Substitutions in an antibody Fv against a bacterial DUF2147 protein

An arginine on a strand of the target, a bacterial DUF2147 domain-containing protein, stood out at this site. In the starting complex, the antibody's CDR-H3 loop hydrogen-bonded to it through its backbone and laid hydrophobic side chains against it. The structures here were predicted, and every binding outcome was inferred from them without any measurement.

Target sequence: MRNFLTTIVLVLAVSLSAHAQSIVGKWKTIDDSTGKEKSIVEIYEKDGKYYGQVKKLLNPSKPNPKCDNCEGDEKGKPIEGLVIIKDLQKKGSEYTGGKITDPESGKQYKCTVKLNGKDKLDVRGYIGLSLIGRTQTWKKAD

Starting Fv: VH: QITLKESGPTLVKPTQTLTLTCTVSGFSLTKQEVNWIRQPPGKALEWLGVIEESGRKFYNAAFMSRLTITKDNSKNQVVLTMNNMDPVDTATYYCARVEDGSFSLTIAYWGQGTLVTVSS VL: DIQMTQSPSSLSASVGDRVTITCKASQDVDYLFAWYQQKPGKAPKLLIYDATTRHTGVPDRFSGSGYGTDFTFTISSLQPEDIATYFCQQYYNAPYTFGQGTKLEIK

Here is the predicted structure of the unmutated complex.
Amino acid sequence: MRNFLTTIVLVLAVSLSAHAQSIVGKWKTIDDSTGKEKSIVEIYEKDGKYYGQVKKLLNPSKPNPKCDNCEGDEKGKPIEGLVIIKDLQKKGSEYTGGKITDPESGKQYKCTVKLNGKDKLDVRGYIGLSLIGRTQTWKKAD
Amino acid sequence: QITLKESGPTLVKPTQTLTLTCTVSGFSLTKQEVNWIRQPPGKALEWLGVIEESGRKFYNAAFMSRLTITKDNSKNQVVLTMNNMDPVDTATYYCARVEDGSFSLTIAYWGQGTLVTVSS
Amino acid sequence: DIQMTQSPSSLSASVGDRVTITCKASQDVDYLFAWYQQKPGKAPKLLIYDATTRHTGVPDRFSGSGYGTDFTFTISSLQPEDIATYFCQQYYNAPYTFGQGTKLEIK
């Protein structure tokens, strides 16, 4: 009885610890050319898929910038509040099959996301048929 | 100021191995990729391959059997090695980097190039 | 591999002329397409990327158009400093490939 209950508690504790290592949360994006913090993006799960929403712009060059080059019903909407990451699916240690929009250019890229240690997030974008792409590293927000 | 500069031998004999070094400045190899591209005299540019910030590599299949790209992030150096050189490999060799921006793949920063002649 | 075919291979024009160069991809490359200028003894200089976007600092007499397989590069009013070879490039799929170039001269 006691050994069985102890085993169950240890299994549940390990499962809870593993679940806490998801990409869900708030992340600071970095402008790769300047090294300055650019925005806060919140990654959340909905119906087994993962999404990223711009929660705040840090140091915008003009007040209330809009996604003028976005397509569809996102065209002309404020960048703050925009869902720029869509449809990621967890596959092992990576989150794949998603898309990311650069709100300044309106360009959309295929996207994969992976945790990089405890406080960093690697966001890879690529386009066309090749797997050649670029990776940005975001930092966990307080 | 972003710069890339190729260095190495300008004359190589057939069958020898070519080694070229690209020394970069104004950016980190931990954040940016470097491409190798060559241009035979009077001919089109040929993309040879790329080494990404992570160390992941992609090679042009036409050169893959004799081409290696490596880097040393702390020395700001990317190294091209090409085995079994032939006179048709005579070209100006460039290292190059993509434009700034989120996920741009457009090559905008080029080294000055180094002409490598392969002859006996 | 995606083959890039430029036309013409060489071109002679007068200062002030409108110059047009075409490039055909052997497969659909979407908008993942660029134009470069190369002067003798120099590295290529990026002029147009994503088919239509001028790179920073490029004069507005340079323009690009097209999508898919057929692309056009235009100099609206040729200047003496525009003597160069011009190349197209696709970056839709590896290996990235370039056109053979169009040599532009002033007559």

Numbering runs sequentially along each chain and follows no antibody scheme. The arginine was target R134. Nearby, target I132 sat among hydrophobic VH and VL residues, while target R124 and K107 formed salt bridges with VH E52 and VL D50, respectively. Each variant was made from the running best and compared with it, and its substitutions were carried forward only if it did better.

VH E53→D/R56→K/S104→A with VL Y31→F was predicted to be severely damaging. The shorter VH D53 lost the hydrogen bond to target T135, and VH A104 lay against target Y109 without the former backbone bond to R134. VL F31 still touched target K107, but the VL D50 salt bridge disappeared. These losses may have outweighed any relief from removing VH R56 from beside the similarly charged target R124.

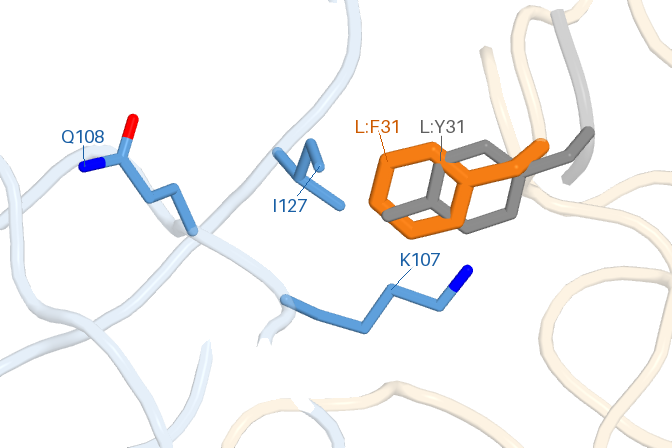
VL Y31→F near target K107, Q108 and I127, with the old side chain gray, the new one orange and target residues blue. Dashes in these pictures mark polar contacts in a single prediction; the description keeps to bonds found in a majority of the models.

VH E53→Y with VL D50→Y scored below the starting design. VH Y53 hydrogen-bonded to target D122 instead of T135, and VL Y50 exchanged the salt bridge with target K107 for a hydrogen bond to Y109. The new bonds apparently did not make up for the old ones.

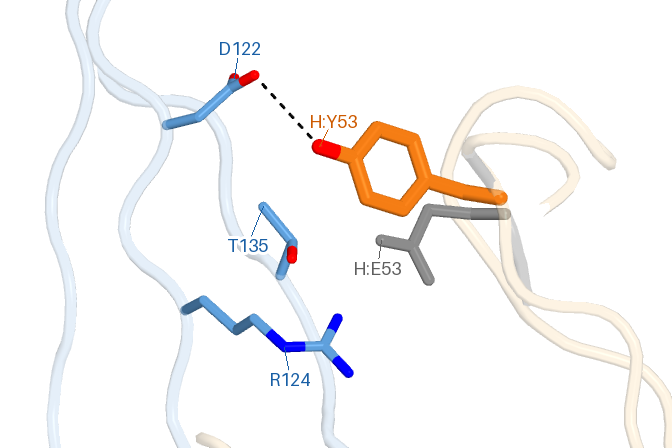
VH E53→Y beside target D122, R124 and T135.

With VH V98→D/S104→E, computed binding went down sharply. Both original residues had contacted target R134, and the variant could not be placed reliably on the target. Acids might seem natural partners for an arginine, but burying them is costly and could have disturbed the loop.

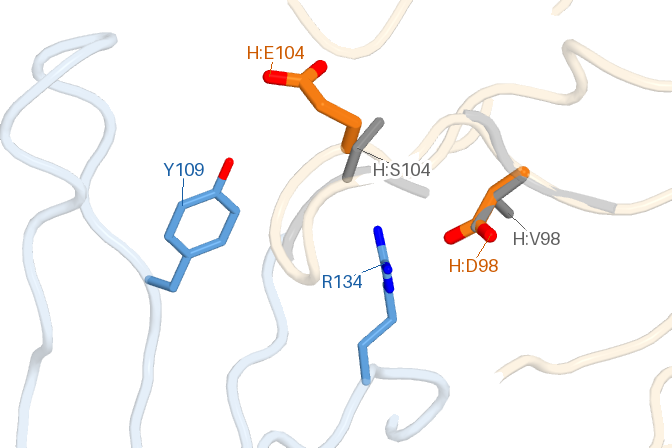
VH V98→D/S104→E laid onto the earlier design's pose, near target Y109 and R134.

VH S102→P was predicted to be tolerated, with no clear gain. Proline kept the contact with target D102 and added a backbone bond to R134, while VH V98 and E99 lost their hold on that arginine. The changes may have cancelled out.

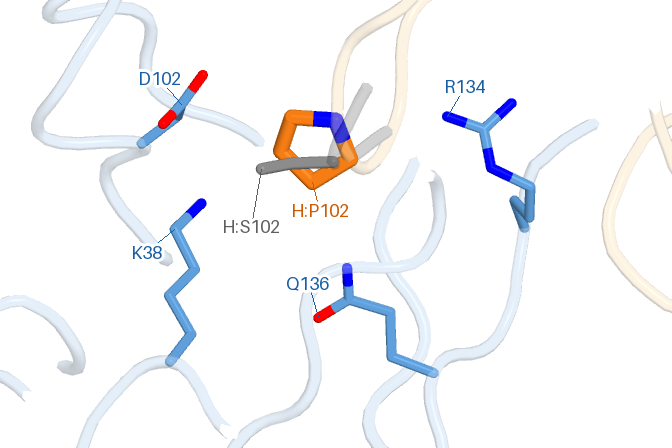
VH S102→P among target K38, D102, R134 and Q136.

VH F58→P/F103→I with VL Y92→N/Y96→I was far less likely to bind, by the model. VH F103 had nestled among target residues including I100, Y109, V123 and R134, and the other rings had covered parts of the stretch from target G128 to I132. No dependable pose emerged. Losing so much aromatic surface was a plausible cause, though no single substitution could be blamed.

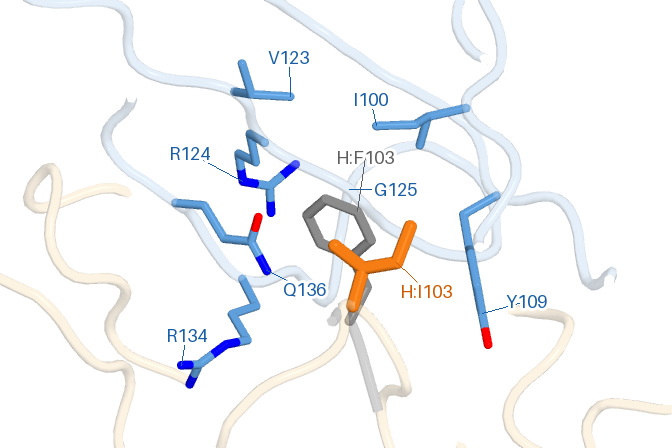
VH F103→I with surrounding target residues, including I100, Y109, V123 and R134.

VH Q32→Y was predicted to boost binding and became the running best. Glutamine had hydrogen-bonded to target R134, whereas tyrosine rested against both R134 and D32 of the target and bonded to S33. VH K31 also gained a salt bridge with target D32. Engaging this target loop seemed to outweigh the loss of some CDR-H3 contacts with R134.

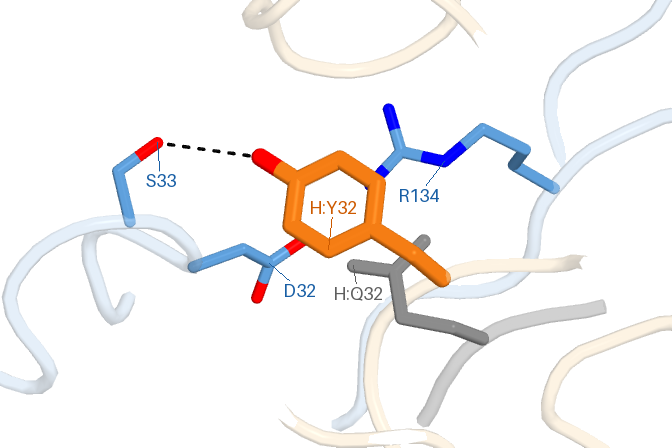
VH Q32→Y next to target D32, S33 and R134.

VH E52→M scored far below the running best. Methionine lay along target I132, G133 and R134, but made neither the glutamate's salt bridge with R124 nor its hydrogen bond to the G133 backbone. Nonpolar contact appeared to be a poor replacement for these polar links.

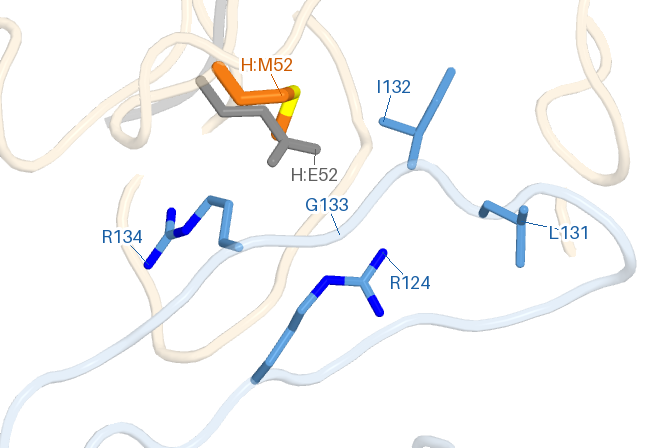
VH E52→M near target R124 and L131 through R134.

VH F58→Y left computed binding about the same. The ring stayed against target L131 and I132 and added a hydrogen bond to the L131 backbone, which perhaps merely replaced a bond to water.

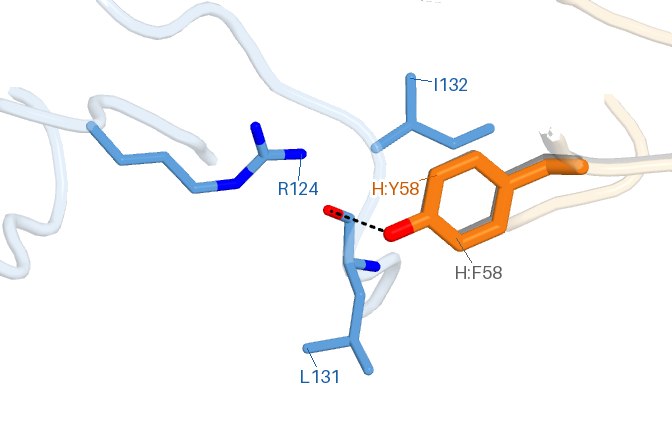
VH F58→Y beside target R124, L131 and I132.

VH R56→I scored about level with the running best. Isoleucine removed a positive charge close to target R124 and only grazed that residue, suggesting that the repulsion had cost little.

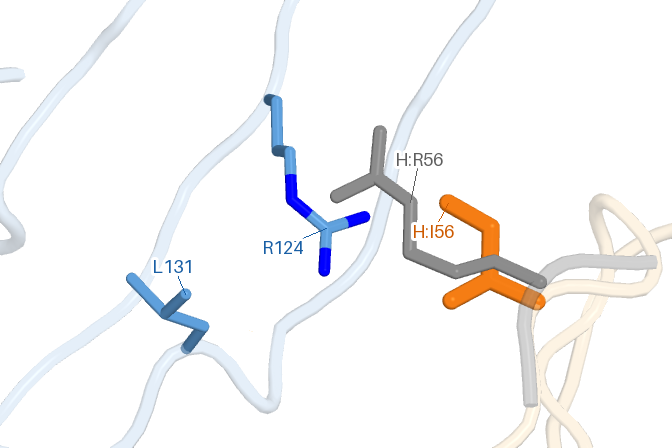
VH R56→I near target R124 and L131.

VH E99→G with VL Y31→W was predicted to be advantageous, and both were kept. The VL tyrosine had by then only brushed the target, whereas the larger tryptophan lay against target K107, Y109 and I127. VH E99 had lacked a stable contact, but G99 made a backbone bond to target R134, and VH V98, S104 and L105 regained contact with it. Either substitution could have driven the gain, which came despite loss of the VL D50 salt bridge.

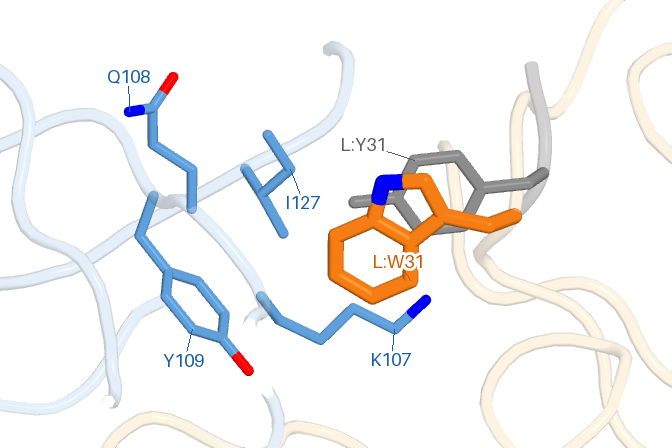
VL Y31→W among target K107, Q108, Y109 and I127.

VH V50→F with VL W31→E/D50→M/Y92→L was predicted to diminish binding greatly. VH V50 had touched target I132, and the VL residues had covered target K107, Y109 and I127 through L129. The new pose was too uncertain to interpret, so crowding at I132 and loss of the tryptophan's broad face were only possible explanations.

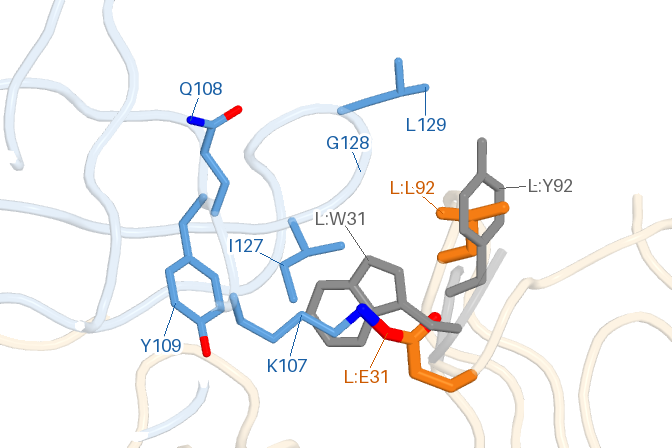
VL W31→E/Y92→L with target K107 through Y109 and I127 through L129.

Computed binding went down with VH F58→Y/S102→N. The tyrosine again bonded to the target L131 backbone, and asparagine, like serine, bonded to target D102 and Q136, adding a backbone bond to Y109. Since VH F58→Y had been neutral alone, asparagine was the likelier cause, but the contacts did not explain the drop.

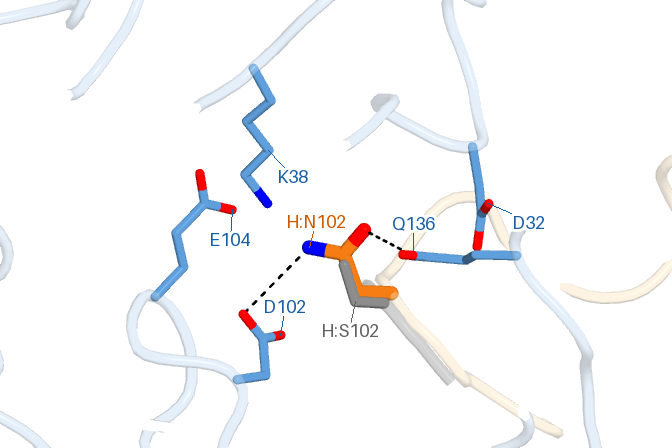
VH S102→N with nearby target residues, including D102, E104 and Q136.

VH E52→D/F58→Y/S104→A with VL W31→F scored far below the running best. The shorter VH D52 kept the salt bridge with target R124 but lost the bond to the G133 backbone. VH G99 and A104 lacked the earlier backbone bonds to target R134, and the smaller VL ring no longer reached target Y109. These conservative changes may have added up.

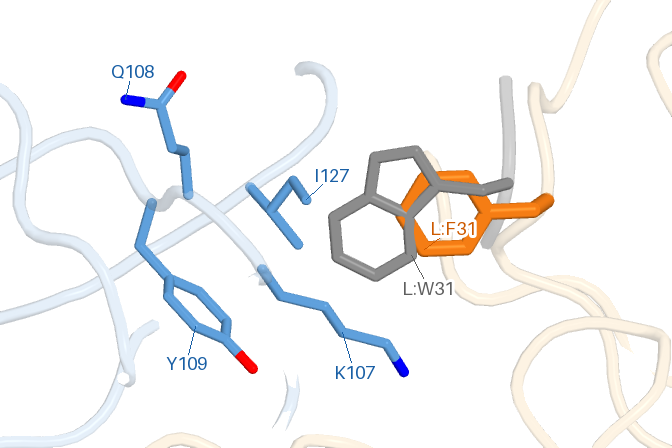
VL W31→F beside target K107, Q108, Y109 and I127.

VH E33→N was more likely to bind, by the model, and was carried forward. Glutamate had made only glancing contact, while asparagine bonded to the target G133 backbone and settled against R134. An amide can donate hydrogen bonds as well as accept them, which may have suited this stretch of backbone better.

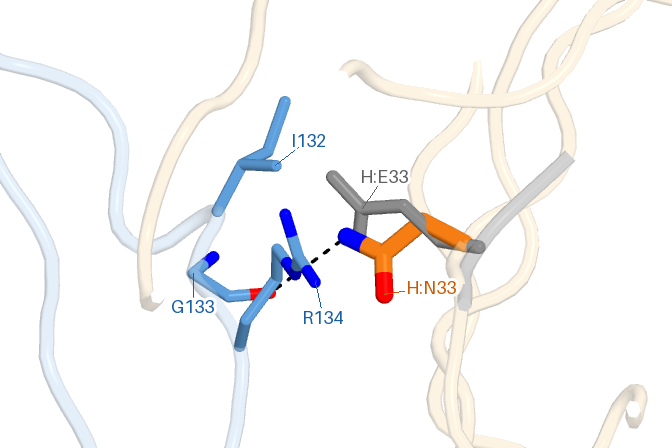
VH E33→N alongside target I132, G133 and R134.

With VH K31→R/S102→P and VL L32→V/Y92→T, computed binding went up, giving a new running best. VH R31 added a salt bridge with target D32 and a backbone bond to R134. VH P102 rested on target D102 and Q136, with backbone bonds to R134 and Q136. VL V32 stayed against target I127. VL T92 gave up the tyrosine's hold on target L129, but VL N93 and A94 formed new bonds to that loop. Proline alone had been neutral earlier, and no substitution could be credited individually.

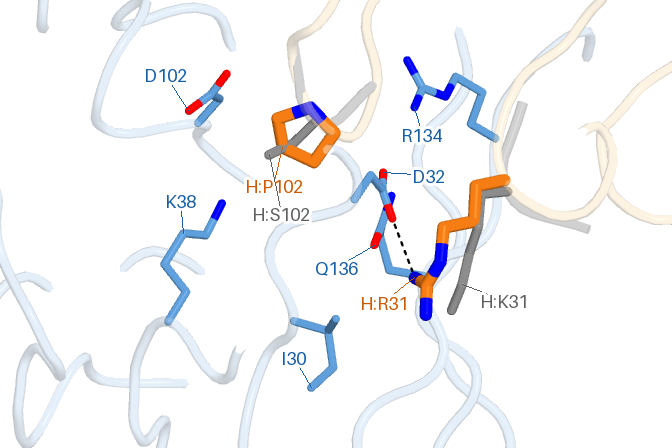
VH K31→R/S102→P with target residues including D32, D102, R134 and Q136.

VH R31→H/E52→R was predicted to be damaging. Histidine traded the salt bridge with target D32 for a bond to its backbone, and VH R52 put a positive charge beside target R124, where a salt bridge had been. It did retain the bond to the target G133 backbone and added one to T135, possibly explaining why the drop was smaller than in the variants with methionine or aspartate there.

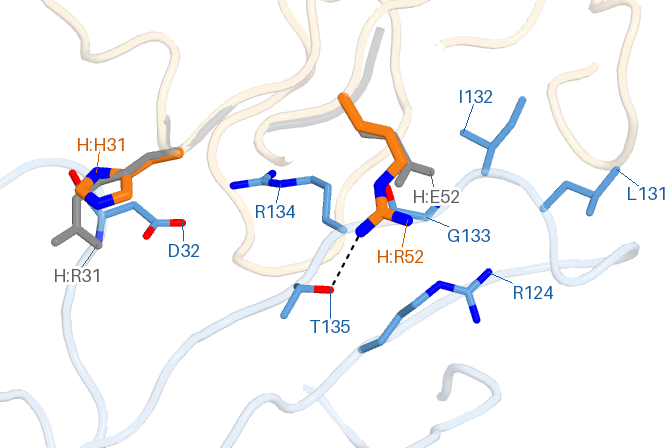
VH R31→H/E52→R with target residues including D32, R124, G133 and T135.

The best design overall carried VH K31→R/Q32→Y/E33→N/E99→G/S102→P and VL Y31→W/L32→V/Y92→T. Its predicted binding was far better than that of the start, and its interface was modelled with confidence.

Final Fv: VH: QITLKESGPTLVKPTQTLTLTCTVSGFSLTRYNVNWIRQPPGKALEWLGVIEESGRKFYNAAFMSRLTITKDNSKNQVVLTMNNMDPVDTATYYCARVGDGPFSLTIAYWGQGTLVTVSS VL: DIQMTQSPSSLSASVGDRVTITCKASQDVDWVFAWYQQKPGKAPKLLIYDATTRHTGVPDRFSGSGYGTDFTFTISSLQPEDIATYFCQQYTNAPYTFGQGTKLEIK

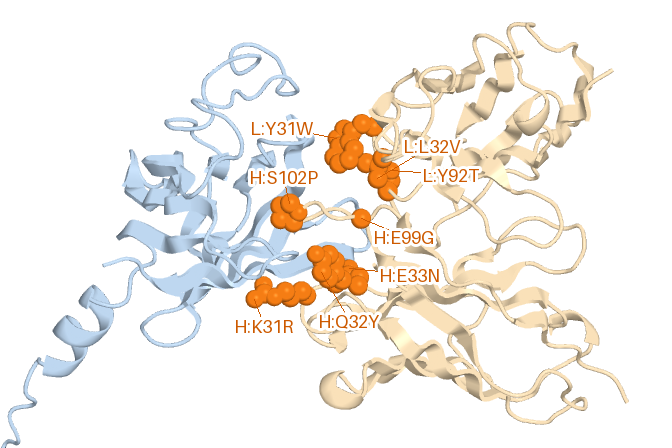
The whole final complex, with the target pale blue, the binder pale orange and side chains that differ from the start as orange spheres.

The predictions favored a binder that surrounded target R134 with backbone hydrogen bonds and uncharged side chains. The clearest evidence, from single substitutions, supported tyrosine at VH 32 to reach target D32 and S33, asparagine at VH 33 to meet the target G133 backbone, and glutamate at VH 52 to span target R124 and G133. Combined substitutions gave less direct support to arginine at VH 31, glycine at VH 99, serine at VH 104 and tryptophan at VL 31. Hydrophobic contact came from VH F103 against the target's strands and from VH W47, V50, F58 and L105 with VL Y96 around target I132.

There was room for isoleucine at VH 56, tyrosine at VH 58 and proline at VH 102. The predictions disfavored replacing VH E52, placing acids at VH 98 and 104 together, and stripping several aromatic side chains at once.